# Tuning a minibinder against a Spirosoma DMP19 domain

A loop proline stood out among the many acidic and amide side chains of this site, on the DNA mimic protein DMP19 C-terminal domain-containing protein from Spirosoma. Every structure and binding outcome here came from computation, not experiment.

Target sequence: MPKSTYQDAIKNLDFANVVLTELPNEVGSRINDLIATFPDKEDQIIELLPYTIRLVYVIGELESVIGNDGLLSIFINYDKNQVDRFETAVEQSSHKKYLSLFKKARSLAESKYQLKDGINLADDLPEADIEEVFGYKIIDKIETIEEQMNELQDKGEYWNKIEALYEKSLNK

Starting binder, 71 residues: SRFERDFEEFYNDHFFRFKVVVRRLHRFLERHDPGFLEEFEREHGESIETYLYRIFREVMFELFVRLRRLQ

In silico complex, binder last:
Amino acid sequence: MPKSTYQDAIKNLDFANVVLTELPNEVGSRINDLIATFPDKEDQIIELLPYTIRLVYVIGELESVIGNDGLLSIFINYDKNQVDRFETAVEQSSHKKYLSLFKKARSLAESKYQLKDGINLADDLPEADIEEVFGYKIIDKIETIEEQMNELQDKGEYWNKIEALYEKSLNK
Amino acid sequence: SRFERDFEEFYNDHFFRFKVVVRRLHRFLERHDPGFLEEFEREHGESIETYLYRIFREVMFELFVRLRRLQ
């Protein structure tokens, strides 16, 4: 039963001996291996993760995508449910400035393309020219927000909140 | 080890981008040739997504080793 196999793998996740500075990479590699094994279950796998592990994974993906592909790519390559998951993870990390910036960028992007459940922009409008969909003004504003978010990521302040939540989750 | 940790970081960064490609390819095939998806799984014993992720890991490892020798 493939479904029960990934559910058992999640229940047996143990990061207790992972140094906190290595946690994003360890969580990333283990969860990505699980997604690679059950690619049609990506959303279910992420939803079943323990609360703080899910935050580590989702924030890690967000930072990596913004840093490598840019903030606008979040609103092109992810559907509404996935973008909601990113926003929720940012909110749960308790970093008010980062959340405010993310919401501002999302509002700008949604003024040109309303996010939809189950399909991202790239799949919904596969022939669309991104510059024509958003316009250079909106793109420039989102890139400015991206620079501000990257500066906050470089400072590392919101990871302190996630570390505290993770340490609390280990203790009973 | 340091080598393993550095590879994990390299792998994860590229994996987040690659999975977008894999999902888009799968949706394209679902729309245009779902019979190919069924035939592929029958012939290979695994889905095309699982196959692509396995090949991706192998390629990322080879690239990482090569990049480390150039540094």

The binder's first helix supplied most of the interface, while its third reached that proline, target Pro39. Each mutant was built on, and compared with, the best design so far, called the incumbent. Substitutions always refer to the binder.

## 1. p.Glu9Lys + p.Lys19Leu

Were the binder to take on p.Glu9Lys + p.Lys19Leu, the predicted result would be a large loss of binding. Lys19 had formed salt bridges with target Glu42 and Glu61 and a hydrogen bond with target Tyr57, which leucine cannot do. Glu9 had only grazed target Asn25. The mutant could not be placed reliably, and neither substitution could be singled out.

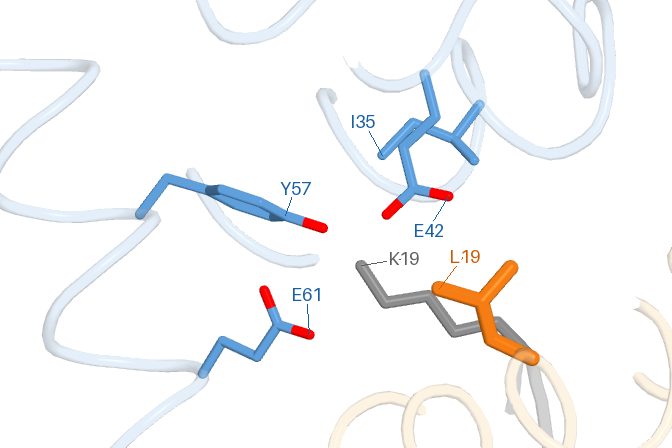
Close-up of p.Lys19Leu, old side chain gray and new orange, with target Ile35, Glu42, Tyr57 and Glu61 in blue. Dashes in these pictures mark polar contacts in a single prediction; a bond that most other predictions lack is treated as absent in the text.

## 2. p.Phe15Ser + p.Glu49Phe

The pair p.Phe15Ser + p.Glu49Phe was evaluated, and the computed call was strongly unfavorable. Phe15 had rested against target Asn32, Ile35 and Ala36, whereas serine only hydrogen-bonded to Asn32. Position 49 still met target Pro39, so lost packing at 15 seemed the likelier cause.

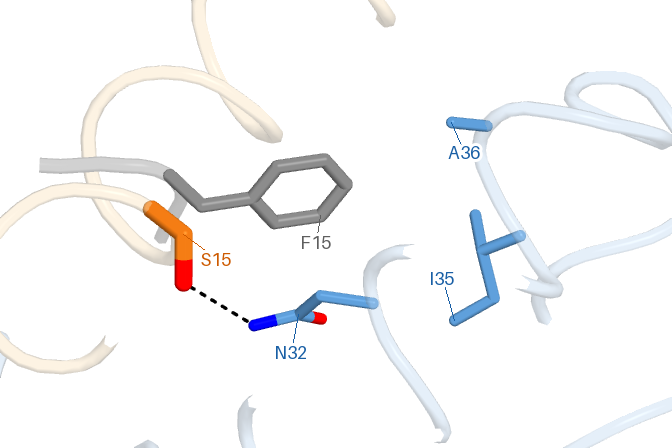
Substitution p.Phe15Ser beside target Asn32, Ile35 and Ala36.

## 3. p.Glu8Asp + p.Phe15Leu

Incorporating p.Glu8Asp + p.Phe15Leu was predicted to reduce affinity sharply. No trustworthy complex emerged. Aspartate retained the negative charge that had sat near target Glu26, and leucine removed the aromatic ring at 15, but their effects could not be separated.

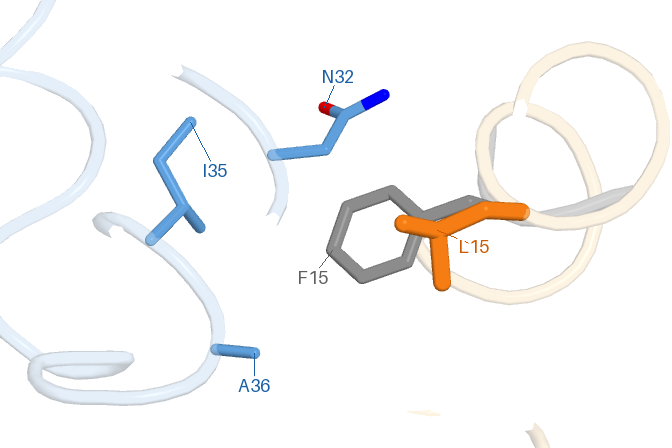
Substitution p.Phe15Leu with target Asn32, Ile35 and Ala36.

## 4. p.Arg17Tyr

Had the binder adopted p.Arg17Tyr, the expected result would have been weaker binding. Arg17 had lain against target Asn68 and formed a salt bridge with target Asp69. The neutral tyrosine scarcely reached Asp69, suggesting that the charge pair mattered.

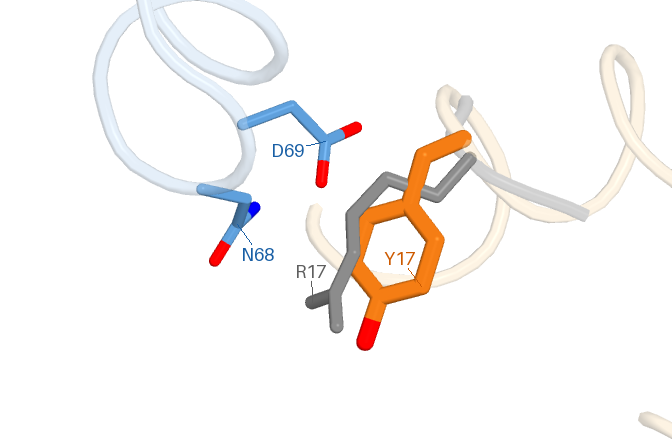
Substitution p.Arg17Tyr near target Asn68 and Asp69.

## 5. p.Thr50Val

When p.Thr50Val was evaluated, the prediction was favorable. Thr50 had merely brushed target Ala36, Thr37 and Pro39, while valine settled against Pro39. Exchanging a hydroxyl for a methyl probably suited the nonpolar proline ring. This mutant became the incumbent.

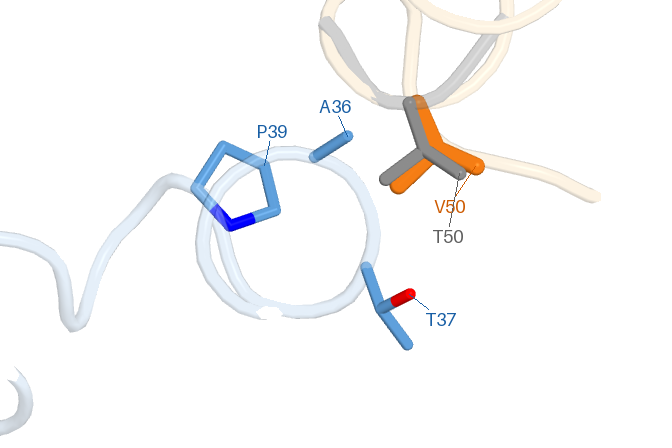
Substitution p.Thr50Val alongside target Ala36, Thr37 and Pro39.

## 6. p.Phe16Pro

Incorporating p.Phe16Pro was predicted to boost affinity. Phe16 had contacted target Tyr57, Gly60, Glu61 and Ser64; proline sat against target Glu61 and Val65. Binder Asp13 also gained a backbone hydrogen bond with target Ser64. Proline usually strains a helix, so a subtle reseating was only a tentative explanation. The substitution was carried forward with Val50.

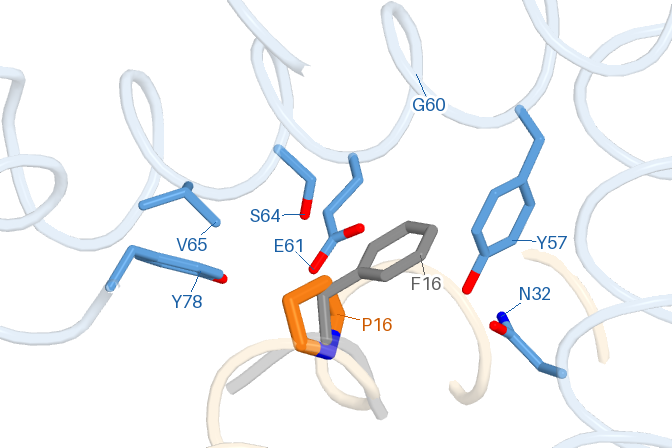
Substitution p.Phe16Pro among target residues including Tyr57, Glu61, Ser64 and Val65.

## 7. p.Phe15Gln

Were the binder to accept p.Phe15Gln, modelled binding would fall steeply. The mutant had no dependable bound arrangement. Presumably a flexible polar amide could not replace the ring lying across target Asn32, Ile35 and Ala36.

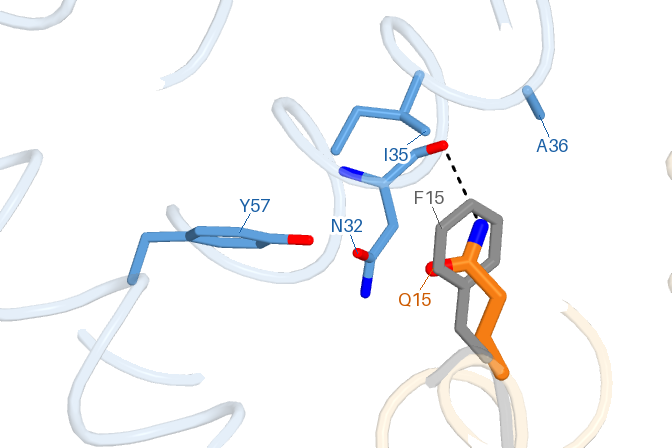
Substitution p.Phe15Gln with target Asn32, Ile35, Ala36 and Tyr57.

## 8. p.Arg24Ala

Substitution p.Arg24Ala was assessed, and the computed call was neutral. Arg24 had made a salt bridge with target Asp123 and a hydrogen bond to the backbone of target Ala122. Alanine only skimmed Asp123, so those contacts apparently added little net benefit. The incumbent kept arginine.

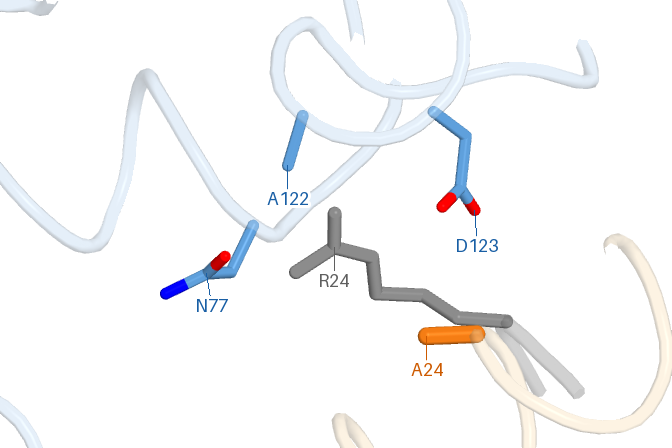
Substitution p.Arg24Ala near target Asn77, Ala122 and Asp123.

## 9. p.Glu9Asp

Introducing p.Glu9Asp was expected to reduce affinity. The shorter acid kept a backbone hydrogen bond with target Asn25 and added another bond to it, but binder Asp13 lost one to target Asn68. That trade did not clearly explain the decline.

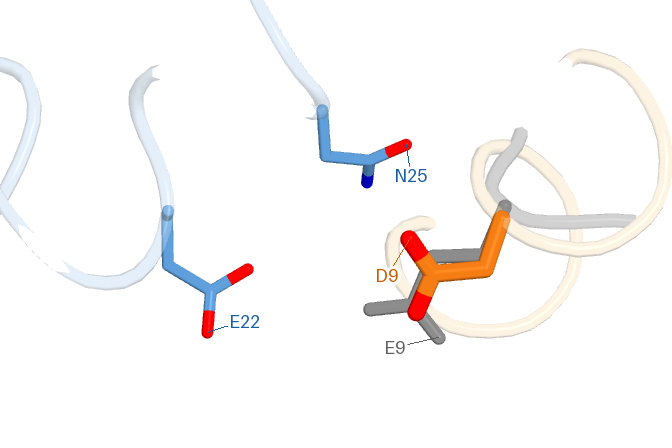
Substitution p.Glu9Asp beside target Glu22 and Asn25.

## 10. p.Arg31Pro + p.Arg57Val

Had the binder taken on p.Arg31Pro + p.Arg57Val, a large loss of binding would have been expected. Arg57's salt bridge with target Asp33 vanished, as did Arg31's faint contact with target Ile119 and Asp123. The missing charge pair, a helix disturbed by proline, or both could have been responsible.

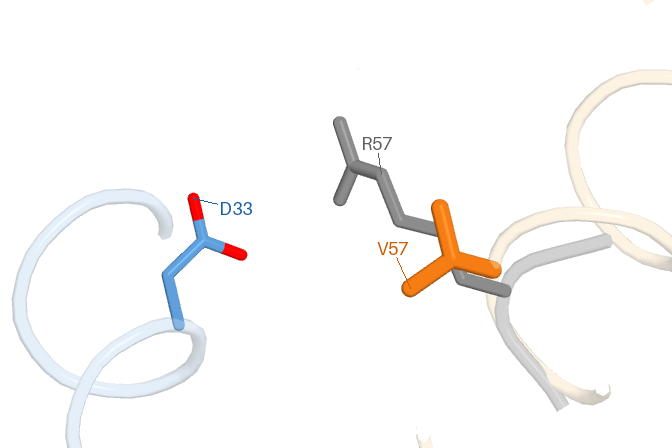
Substitution p.Arg57Val with target Asp33.

## 11. p.Phe15Tyr

On evaluation, p.Phe15Tyr drew a strongly unfavorable prediction. Tyrosine hydrogen-bonded to the backbone of target Asn32 and Ala36 but gave up packing against target Ile35 and Ala36. Accommodating the hydroxyl probably pulled the ring off this nonpolar patch.

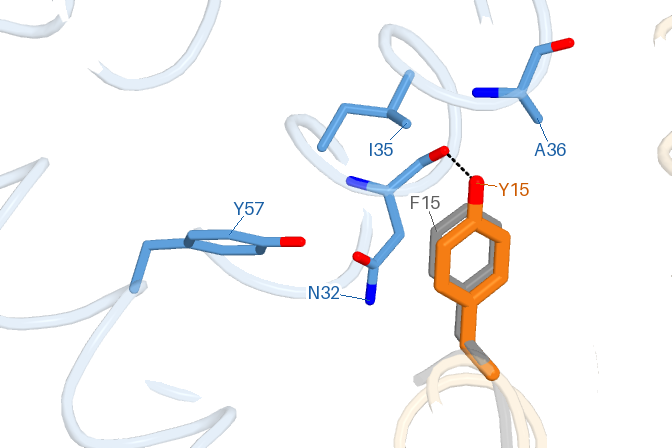
Substitution p.Phe15Tyr next to target Asn32, Ile35, Ala36 and Tyr57.

## 12. p.Asn12Phe + p.Arg23Ile

Incorporating p.Asn12Phe + p.Arg23Ile was predicted to cut affinity severely, and the binder's placement became uncertain. Asn12 had nestled against target Gly28 and hydrogen-bonded to target Asn25, Ser29 and Asn32, while Arg23 had paired with target Glu42. A bulky ring plausibly disrupted the polar network at 12, though it was never tried alone.

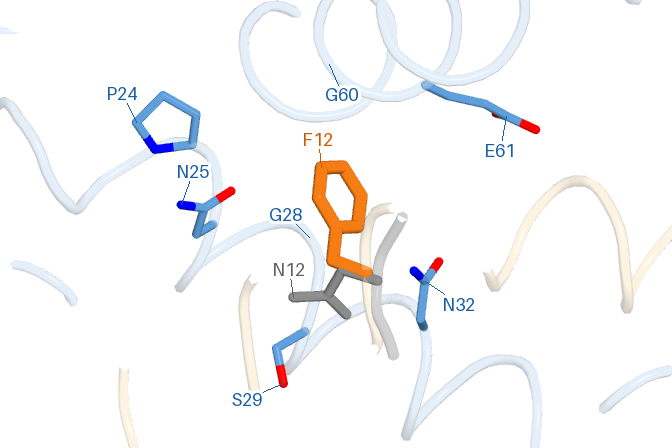
Substitution p.Asn12Phe amid target residues including Asn25, Gly28, Ser29 and Asn32.

## 13. p.Phe15Ile

Were the binder to carry p.Phe15Ile, the modelled result would be weaker binding. Isoleucine still leaned on target Asn32 but no longer on target Ile35 or Ala36. Hydrophobicity without the ring's reach appeared insufficient.

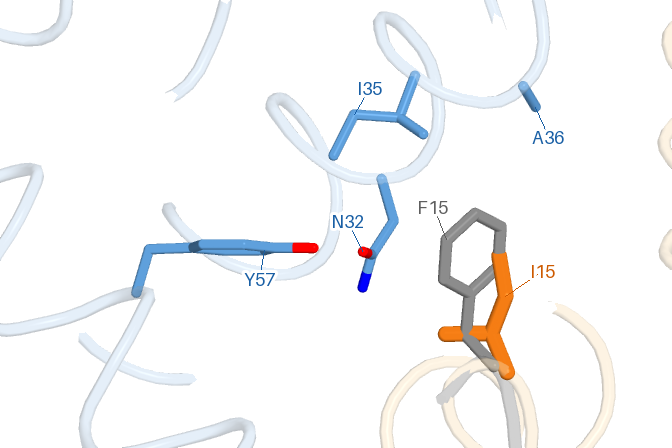
Substitution p.Phe15Ile beside target Asn32, Ile35, Ala36 and Tyr57.

## 14. p.Phe15Ala

Substitution p.Phe15Ala was evaluated, and the computed verdict was strongly unfavorable. The remaining methyl hardly met target Asn32 and lost target Ile35 and Ala36 altogether, supporting the inference that the phenyl ring served as an anchor.

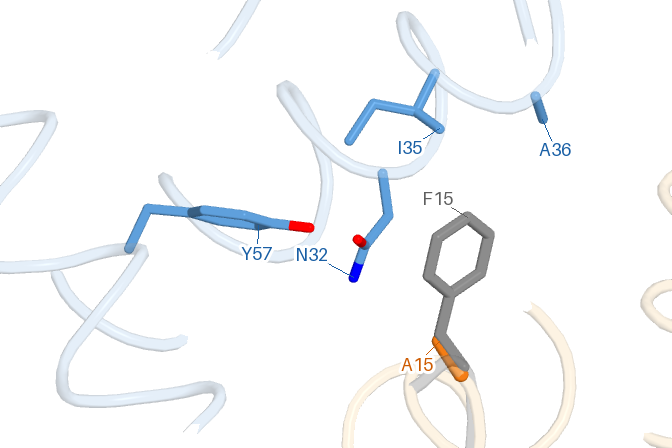
Substitution p.Phe15Ala near target Asn32, Ile35, Ala36 and Tyr57.

## 15. p.Lys19Asn

Introducing p.Lys19Asn was predicted to lower affinity. Lysine's salt bridges with target Glu42 and Glu61, and its bond to target Tyr57, gave way to a hydrogen bond with Glu42. A long, positive side chain seemed better suited to spanning these acids.

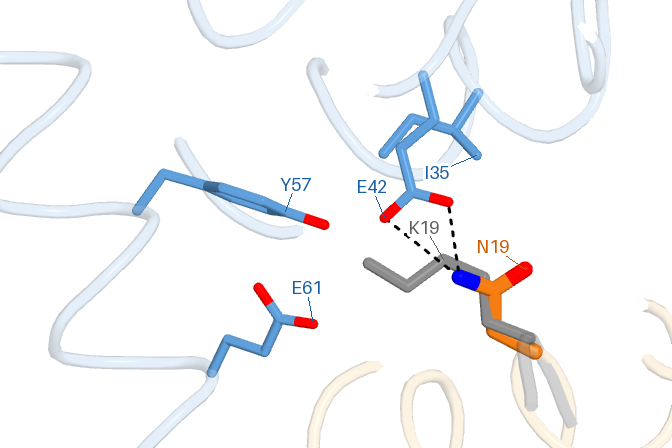
Substitution p.Lys19Asn with target Ile35, Glu42, Tyr57 and Glu61.

## 16. p.Arg2His + p.Tyr53Trp

Had the binder acquired p.Arg2His + p.Tyr53Trp, predicted binding would have dropped sharply. Position 2 made no lasting target contact in either form. Tyr53 had covered target Ala36 and Pro39, whereas tryptophan held only Ala36, making it the likelier, though unproven, cause.

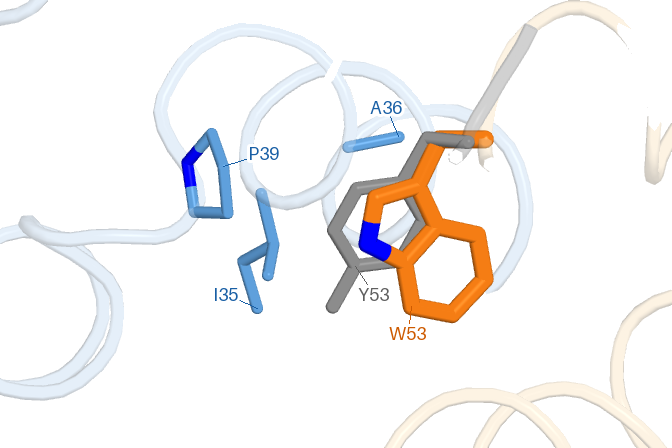
Substitution p.Tyr53Trp alongside target Ile35, Ala36 and Pro39.

## 17. p.Glu8Lys + p.Arg23Asn

The pair p.Glu8Lys + p.Arg23Asn was evaluated, and the computed call was favorable. Glu8 had hydrogen-bonded to target Ser29; lysine lay against that serine and formed a salt bridge with target Glu26. Asn23 surrendered arginine's bridge to target Glu42. Better charge matching at 8 may have outweighed that loss, but neither substitution was isolated. Both were kept.

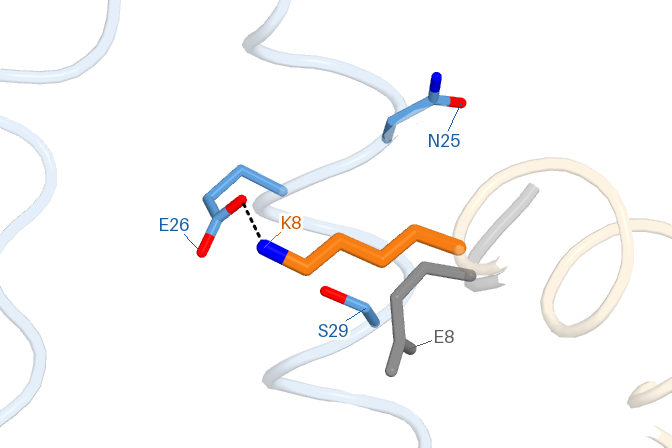
Substitution p.Glu8Lys beside target Asn25, Glu26 and Ser29.

## The resulting design and the target's preferences

The best design combined p.Glu8Lys + p.Phe16Pro + p.Arg23Asn + p.Thr50Val. It was predicted to bind far better than the start, with a confidently modelled interface.

Final sequence: SRFERDFKEFYNDHFPRFKVVVNRLHRFLERHDPGFLEEFEREHGESIEVYLYRIFREVMFELFVRLRRLQ

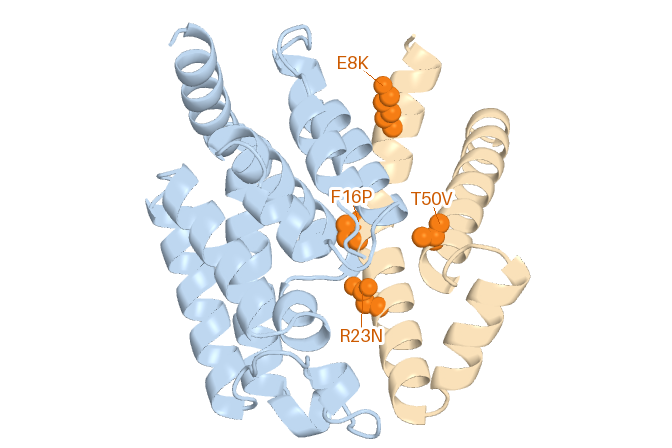
The whole final complex, target pale blue and binder pale orange, with side chains that differ from the start as orange spheres.

Above all, the predictions favored phenylalanine at binder position 15, against target Asn32, Ile35 and Ala36. They also favored compact nonpolar residues at 16 and 50: proline by target Val65, and valine on target Pro39. The target's acids called for positive partners, with Lys19 between target Glu42 and Glu61 and Arg17 at target Asp69, although Arg24 appeared dispensable.

Less firmly, because the evidence came from paired substitutions, they favored Lys8 near target Glu26, a small hydrogen-bonding Asn12, Tyr53 across target Ala36 and Pro39, and Arg57 at target Asp33. They argued against neutralizing positions 17 or 19, shortening Glu9, or placing anything smaller or more polar at 15, even tyrosine.